# Mutating an antibody Fv against a DUF4325 domain-containing protein

The target is a DUF4325 domain-containing protein from Hymenobacteraceae.

Target sequence: MDARTIKLMDCVTGTSTNTEGLALSLVLLTELKDGNVVKLSLDGCTPMSSSFLNSSFGEVVEEVGMDVIKNQLRLVDYKPSEAKQIKDYLALVSSLVK

Starting Fv, numbered sequentially along each chain: VH: QVQLVQSGAEVKKPGSSVKVSCKASGGIFKVFPISWVRQAPGQGLEWMGGILALLDKTNYAQKFQGRVTITADESTSTAYMELSSLRSEDTAVYYCARLTPRRRSLVMDVWGKGTTVTVSS VL: QSVLTQPPSVSAAPGQKVTISCSGSSSNIGSAYISWYQQLPGTAPKLLIYDNNKRSSGIPDRFSGSKSGTSATLGITGLQTGDEADYYCGTGGWYLWDPAVFGGGTKLTVL

Structure prediction before any mutation:
């Protein structure tokens, strides 16, 4: 399995809209469904709205499930607040999905 | 507003190659796949393949595997489709289209105007 | 490979309703979201319907889509002469790891 570093801000024009989040979800799902490990760099990441989280990480977890995310998606170059936001989001969505 | 501008019409001999360009304006080029779809005279739409430039990943229709090469140049926001070993049956209009993610699908919501390629002796 | 079957032609008078079918299998239509494209004479295709029943921006509500089982349907009400075109159903693409697949197309004639 190859690990690839992908900079979040290279995938999107911003982090505030559903359309922007869907662009990130396309990139992540392309790699994750190929069985690859993704190092997602949050270097330079702007504040993430709930719309962005829903259309990015929300779509990813809905499609591949938390087991794939836990095994294949790794956050790097993040501020602690960004990691907490994403982890809290994923914990919430996974508790609602069962 | 995203637009896709394609190169002009081409007339080619059998056995040669053609390279069609598709320049994107507006929006982020490298994060949306560019697909190539052709249409022979009086015929339907036929998907040839596509590229996601950010990941340098291509996918080709089995029919064209080995004859088609799809590339992208991020610096010019341009995708290219090259079809080799041309035959008369390759006479068609060649479209590029951008795939845009929707909630549960990818859709070709932006199309180029097409490039007519005529293969004749 | 996956085949999407459309009638080769349909016709109806101005003001009437027409439906265009798209038939496939459980492995293509049954598990995928369907798009519909309009191709006016001499032009590139244009997206009408995505995700089975969602209209693309600027598409009037007299265009509708539905999917049931292995069949999808494009409905057009209040037919106008400007609706005379070829119509394609489609599914697949890069994201879903399926090649994009189009139906054979349906020529709509407004008489």

All structures and outcomes here come from computational prediction, with no assay behind them.

## Trial 1: heavy-chain Leu106Ile

Heavy-chain Leu106, in CDR-H3, rests against target Leu26. The predicted interface score for Leu106Ile is likely equal to that of the parent sequence, meaning the best design so far, and the mutation is not kept. Isoleucine reaches the same target residue, which suggests that either aliphatic shape can make this contact.

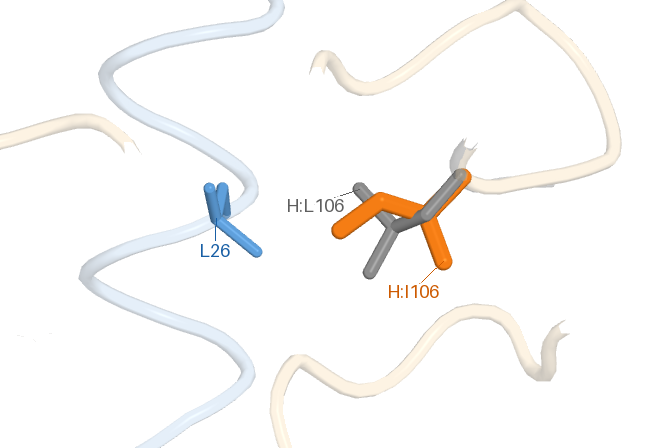
Heavy-chain Leu106Ile beside target Leu26, with the old side chain in gray, the new one in orange and the target in blue. Throughout, dashed lines are the polar contacts of just the one model drawn; the text follows the consensus of the predictions, so the two can differ.

## Trial 2: heavy-chain Arg104Glu

Heavy-chain Arg104, in CDR-H3, forms a salt bridge with target Glu62. The Arg104Glu variant's predicted affinity sinks below the parent's, so arginine stays. Glutamate finds no steady partner. Its negative charge is probably unwelcome near target Glu59, Glu62 and Glu63.

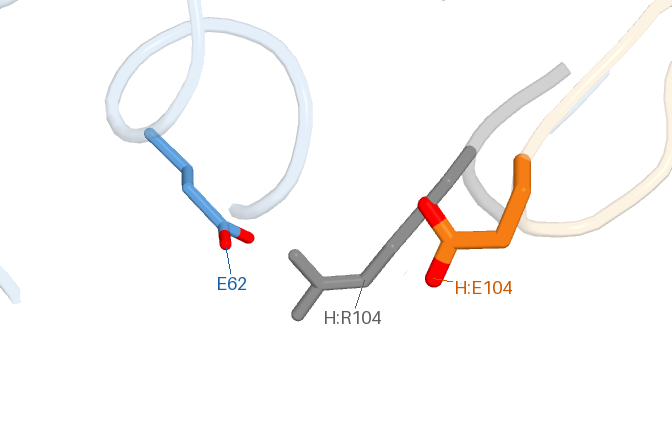
Heavy-chain Arg104Glu with target Glu62.

## Trial 3: heavy-chain Pro101Val

Heavy-chain Pro101, also in CDR-H3, sits against the helical target residues Leu22 and Leu26. Computed affinity after Pro101Val stands far below that of the parent sequence, and the mutation is dropped. The variant cannot be placed reliably on the target, leaving no new contacts to read. Since valine is also nonpolar, proline may matter for its ring shape or the way it constrains the loop.

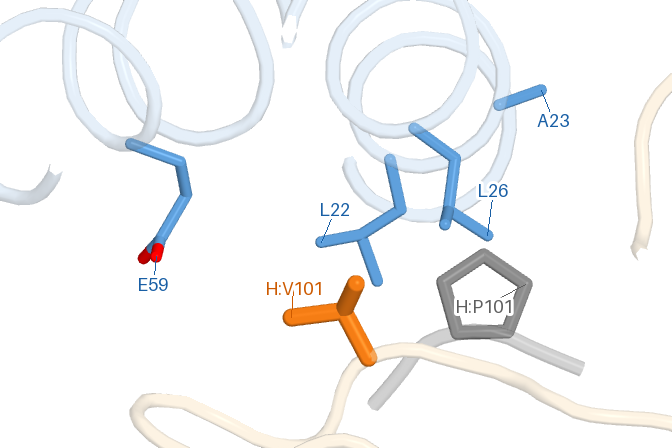
Heavy-chain Pro101Val with target Leu22, Ala23, Leu26 and Glu59.

## Trial 4: heavy-chain Phe32Met

Heavy-chain Phe32, in CDR-H1, only grazes target Ala23. Phe32Met is predicted to yield a binder about equivalent to the parent, which stays in place. Methionine makes no lasting target contact, while heavy-chain Arg104 picks up one with target Glu63. The aromatic ring seems to contribute little here.

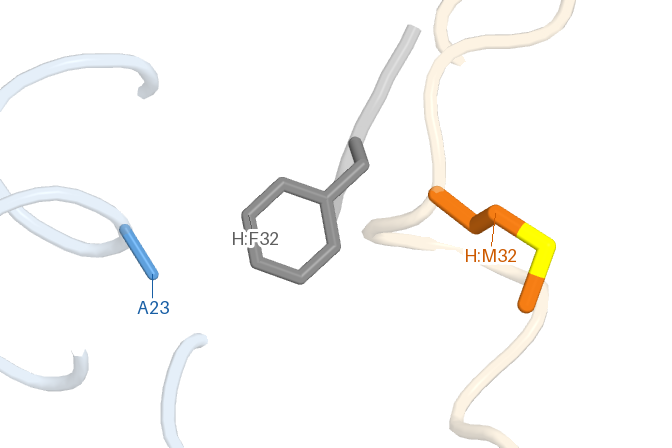
Heavy-chain Phe32Met with target Ala23.

## Trial 5: heavy-chain Ile28Asn and Pro33Ile

Both mutations lie in CDR-H1, where heavy-chain Ile28 touches target Val12 and Thr13, and heavy-chain Pro33 touches target Leu26. The double variant is expected to bind less tightly than the parent and is set aside.

Heavy-chain Ile33 still meets target Leu26, but heavy-chain Asn28 has no steady contact, and heavy-chain Lys30 leaves target Asp10. Lost hydrophobic packing at position 28 is a plausible cause, though neither mutation is tested alone.

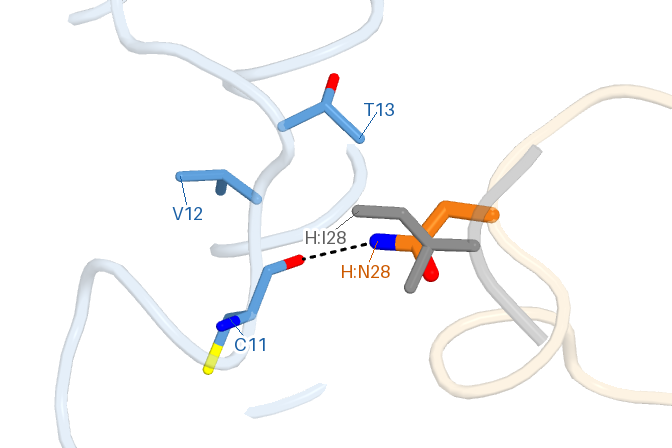
Heavy-chain Ile28Asn with target Cys11, Val12 and Thr13.

## Trial 6: heavy-chain Leu55Val

Heavy-chain Leu55, in CDR-H2, makes a backbone hydrogen bond to target Arg4 and nestles among target Arg4, Val27, Thr30 and Glu31. The predicted interface score for Leu55Val is likely worse than the parent's, so leucine stays.

Valine keeps the hydrogen bond but no longer reaches target Val27 or Thr30. Heavy-chain Lys57 also loses its salt bridge to target Glu31, and heavy-chain Lys30 its contact with target Asp10, although heavy-chain Arg104 gains a bridge to target Glu59. Valine appears too short to fill this site.

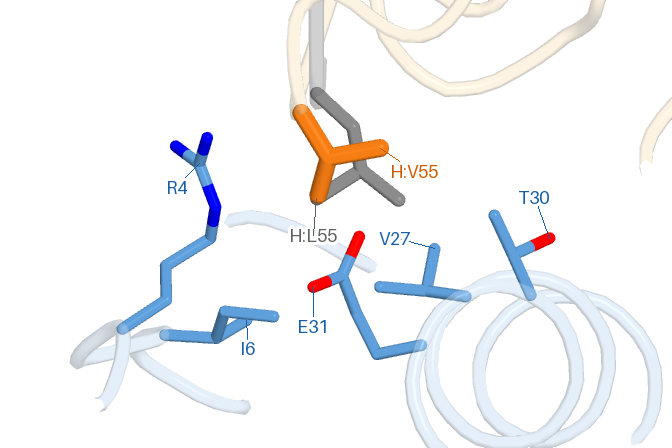
Heavy-chain Leu55Val with target Arg4, Ile6, Val27, Thr30 and Glu31.

## Trial 7: heavy-chain Leu55Ile and light-chain Tyr95Phe

This trial changes the same leucine along with light-chain Tyr95, a CDR-L3 residue lying against target Leu29. The variant's modelled affinity falls below the parent's, and neither mutation is kept.

Heavy-chain Ile55 retains most of leucine's contacts but misses target Val27, and the bridge from heavy-chain Lys57 to target Glu31 goes again. Light-chain Phe95 has no stable contact. The resemblance to the valine variant suggests that beta-branching suits position 55 poorly, but the missing tyrosine hydroxyl could also contribute.

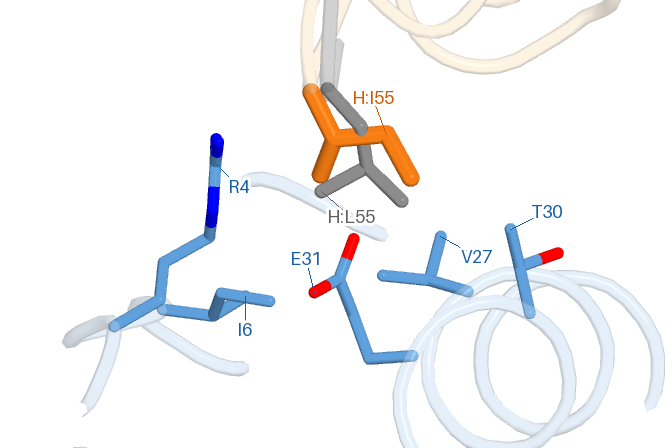
Heavy-chain Leu55Ile with target Arg4, Ile6, Val27, Thr30 and Glu31.

## Trial 8: heavy-chain Leu55Phe and Leu106Ile

Here the heavy-chain leucine beside target Arg4 and Val27 becomes aromatic, and the one on target Leu26 becomes isoleucine. Predicted affinity after the pair stands far below that of the parent, so both are discarded.

No dependable binding arrangement emerges. Because Leu106Ile is about neutral alone, suspicion falls on Leu55Phe, whose ring may be too bulky for the site.

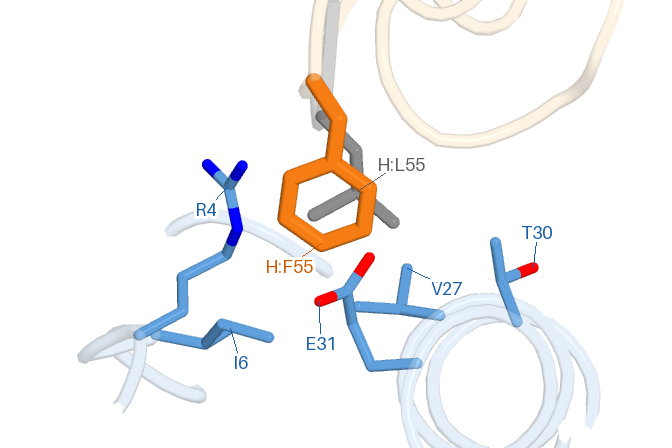
Heavy-chain Leu55Phe with target Arg4, Ile6, Val27, Thr30 and Glu31.

## Trial 9: heavy-chain Leu55Lys and Pro101Ile

Heavy-chain Leu55 covers target Val27 and Thr30, while heavy-chain Pro101 covers target Leu22 and Leu26. Together, Leu55Lys and Pro101Ile are predicted to yield a far looser binder, and the parent is retained.

The position of the Fv on the target becomes uncertain. Lysine would bring charge into a partly hydrophobic site, and isoleucine removes the proline that valine already failed to replace. Either could account for the loss.

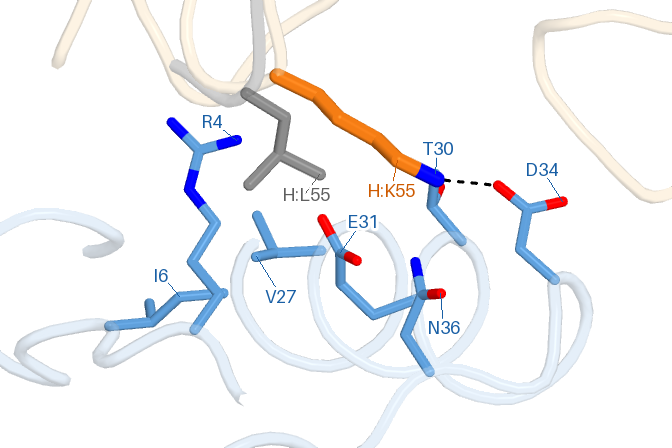
Heavy-chain Leu55Lys with target residues including Arg4, Val27, Thr30, Glu31 and Asp34.

## Trial 10: light-chain Trp94Phe

Light-chain Trp94, in CDR-L3, just brushes target Leu26. The Trp94Phe variant is expected to bind about as well as the parent and is not carried forward.

Phenylalanine settles against target Leu29. Elsewhere, heavy-chain Arg104 gains a salt bridge to target Glu59, and heavy-chain Lys30 loses target Asp10. Either aromatic side chain seems acceptable at this position.

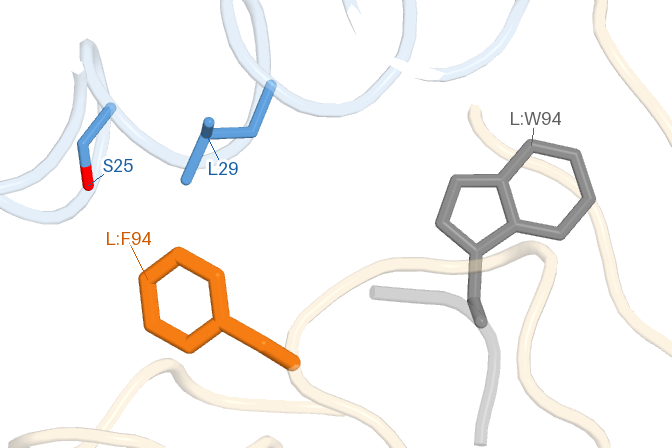
Light-chain Trp94Phe with target Ser25 and Leu29, the old binder superimposed on the new pose.

## Trial 11: light-chain Trp97Lys

Light-chain Trp97, in CDR-L3, lies across target Thr30, Lys33 and Asp34. The predicted interface score for Trp97Lys is likely better than the parent's, and this variant becomes the parent sequence.

The contacts do not explain the gain: lysine holds no target residue steadily, and heavy-chain Lys30 loses target Asp10. Removing a bulky ring might let the Fv sit more comfortably, or a positive charge might suit the nearby acidic surface.

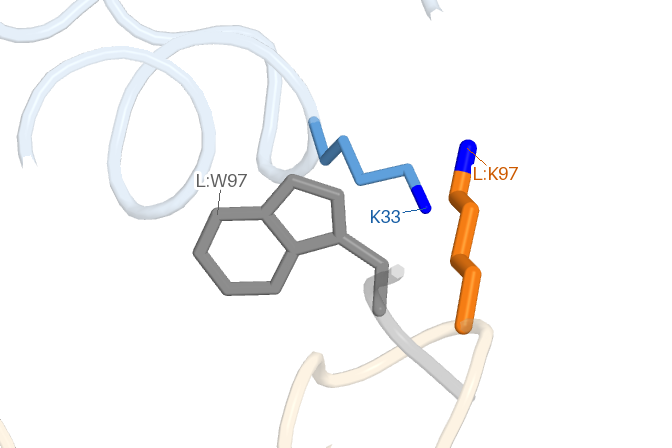
Light-chain Trp97Lys with target Lys33, the old binder superimposed on the new pose.

## Trial 12: heavy-chain Leu54Phe and Lys57Tyr

In CDR-H2, heavy-chain Leu54 contacts target Cys11 and Val27, and heavy-chain Lys57 forms salt bridges with target Glu31 and Asp34. The double variant's predicted affinity drops far below that of the new parent, so both mutations are rejected.

Phenylalanine keeps leucine's partners and adds target Ile6 and Asp10, while heavy-chain Leu55 loses the contact it has with target Ile6 in this parent. Tyrosine trades the salt bridges for packing against target Thr30. Lost charge pairing, crowding by the phenylalanine, or both could be responsible.

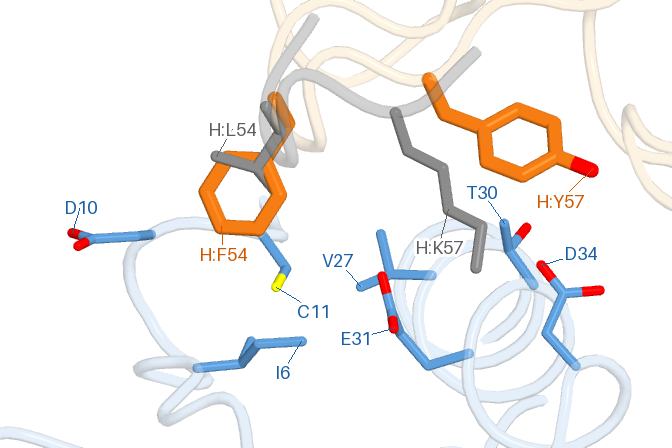
Heavy-chain Leu54Phe and Lys57Tyr with target Ile6, Asp10, Cys11, Val27, Thr30, Glu31 and Asp34.

## Trial 13: heavy-chain Arg104Ile and light-chain Leu96Val

In the current parent, heavy-chain Arg104 forms its salt bridge with target Glu59, and light-chain Leu96, in CDR-L3, skims target Asp34. Computed affinity after Arg104Ile and Leu96Val stands far below the parent's, and neither is kept.

Light-chain Val96 is as marginal a contact as leucine, while heavy-chain Ile104 only grazes target Glu59 and Glu63. A branched hydrophobic side chain is probably a poor match for these carboxylates, although the light-chain mutation may share the blame.

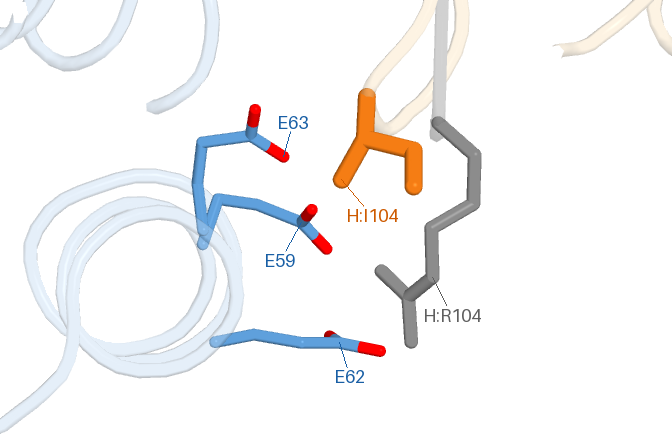
Heavy-chain Arg104Ile with target Glu59, Glu62 and Glu63.

## Trial 14: heavy-chain Arg104Gly and light-chain Leu96Pro

The same pair changes again: the heavy-chain arginine bridging to target Glu59 and the light-chain leucine at the edge of target Asp34. Arg104Gly with Leu96Pro is predicted to yield a tighter binder, and both join light-chain Trp97Lys in the parent sequence.

Heavy-chain Gly104 makes a backbone hydrogen bond to target Glu59, while light-chain Pro96 still only skims target Asp34. Glycine may let CDR-H3 approach the acidic helix closely, and proline may stiffen CDR-L3. This trial cannot divide the credit between them.

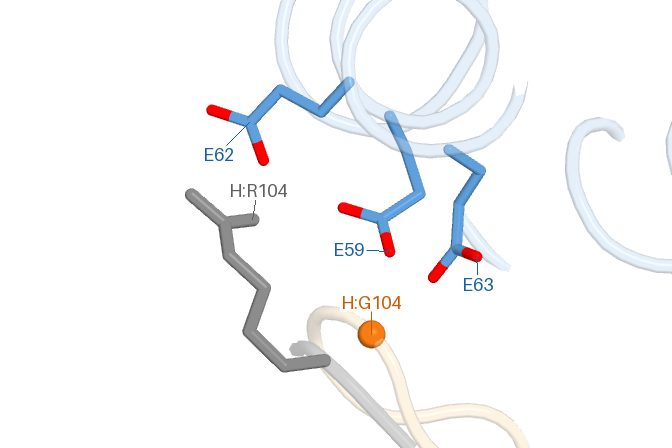
Heavy-chain Arg104Gly with target Glu59, Glu62 and Glu63.

## Trial 15: heavy-chain Gly104Pro and Leu106Tyr

Heavy-chain Gly104 hydrogen-bonds to target Glu59, and heavy-chain Leu106 leans on target Leu26. The variant with Gly104Pro and Leu106Tyr is expected to bind far less tightly than the parent and is dropped.

The modelled complex is too uncertain to show contacts. Proline lacks a backbone NH to donate and restricts the loop, while tyrosine may overfill a site that accepts leucine or isoleucine. Either change, or both, could cause the drop.

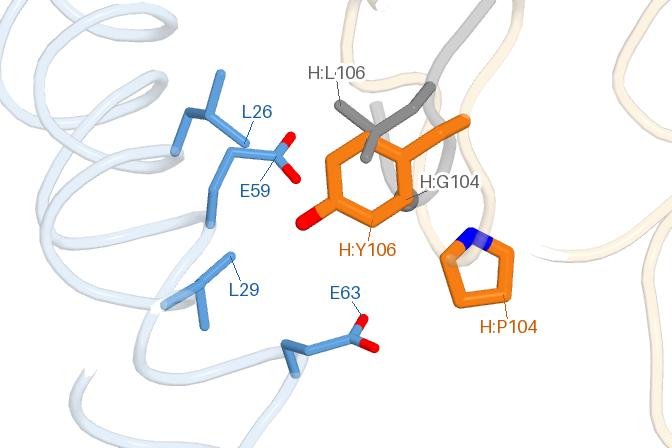
Heavy-chain Gly104Pro and Leu106Tyr with target Leu26, Leu29, Glu59 and Glu63.

## The design with heavy-chain Arg104Gly and light-chain Leu96Pro and Trp97Lys

The best design overall comes from trial 14 and carries these three mutations. It is predicted to be far better than the starting Fv, and its interface is modelled with confidence.

Final sequence: VH: QVQLVQSGAEVKKPGSSVKVSCKASGGIFKVFPISWVRQAPGQGLEWMGGILALLDKTNYAQKFQGRVTITADESTSTAYMELSSLRSEDTAVYYCARLTPRRGSLVMDVWGKGTTVTVSS VL: QSVLTQPPSVSAAPGQKVTISCSGSSSNIGSAYISWYQQLPGTAPKLLIYDNNKRSSGIPDRFSGSKSGTSATLGITGLQTGDEADYYCGTGGWYPKDPAVFGGGTKLTVL

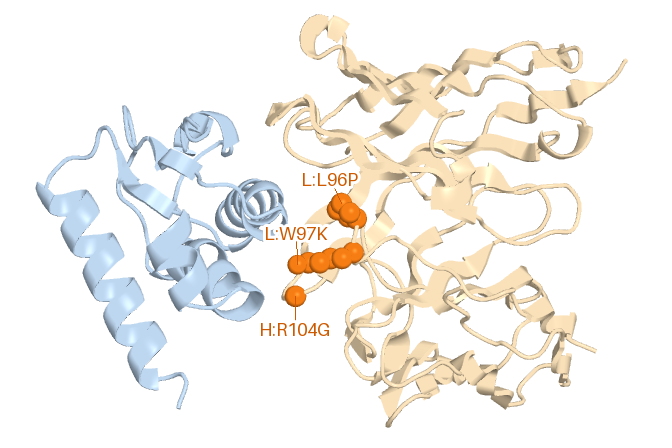
The whole final complex, with the target in pale blue, the binder in pale orange and the side chains that differ from the start as orange spheres.

## What this target wants from a binder

The predictions favor closely fitting nonpolar side chains along the target helix bearing Leu22, Leu26, Val27 and Thr30. Heavy-chain Pro33, Leu52, Leu54, Leu55, Pro101 and Leu106 supply them. The case for keeping a residue is clearest at heavy-chain Leu55 and Pro101, where every variant with a replacement fares worse. Heavy-chain position 106 also accepts isoleucine. Variants with aromatics at heavy-chain positions 54, 55, 57 or 106 do very poorly, though each carries two mutations.

The target's acidic patches appear to prefer positive charges or backbone hydrogen bonds. In the final model, heavy-chain Lys57 pairs with target Glu31 and Asp34, and heavy-chain Arg103 with target Glu59 and Glu62. At heavy-chain position 104, the predictions favor glycine, tested together with light-chain Pro96. They argue against glutamate there and, on the evidence of double mutants, against isoleucine and proline.

On the light chain, Trp94 and Tyr95 provide aromatic contacts around target Thr30, and phenylalanine is tolerated at position 94 in the starting design. At light-chain position 97, the predictions favor lysine over tryptophan, even though tryptophan touches more of the target.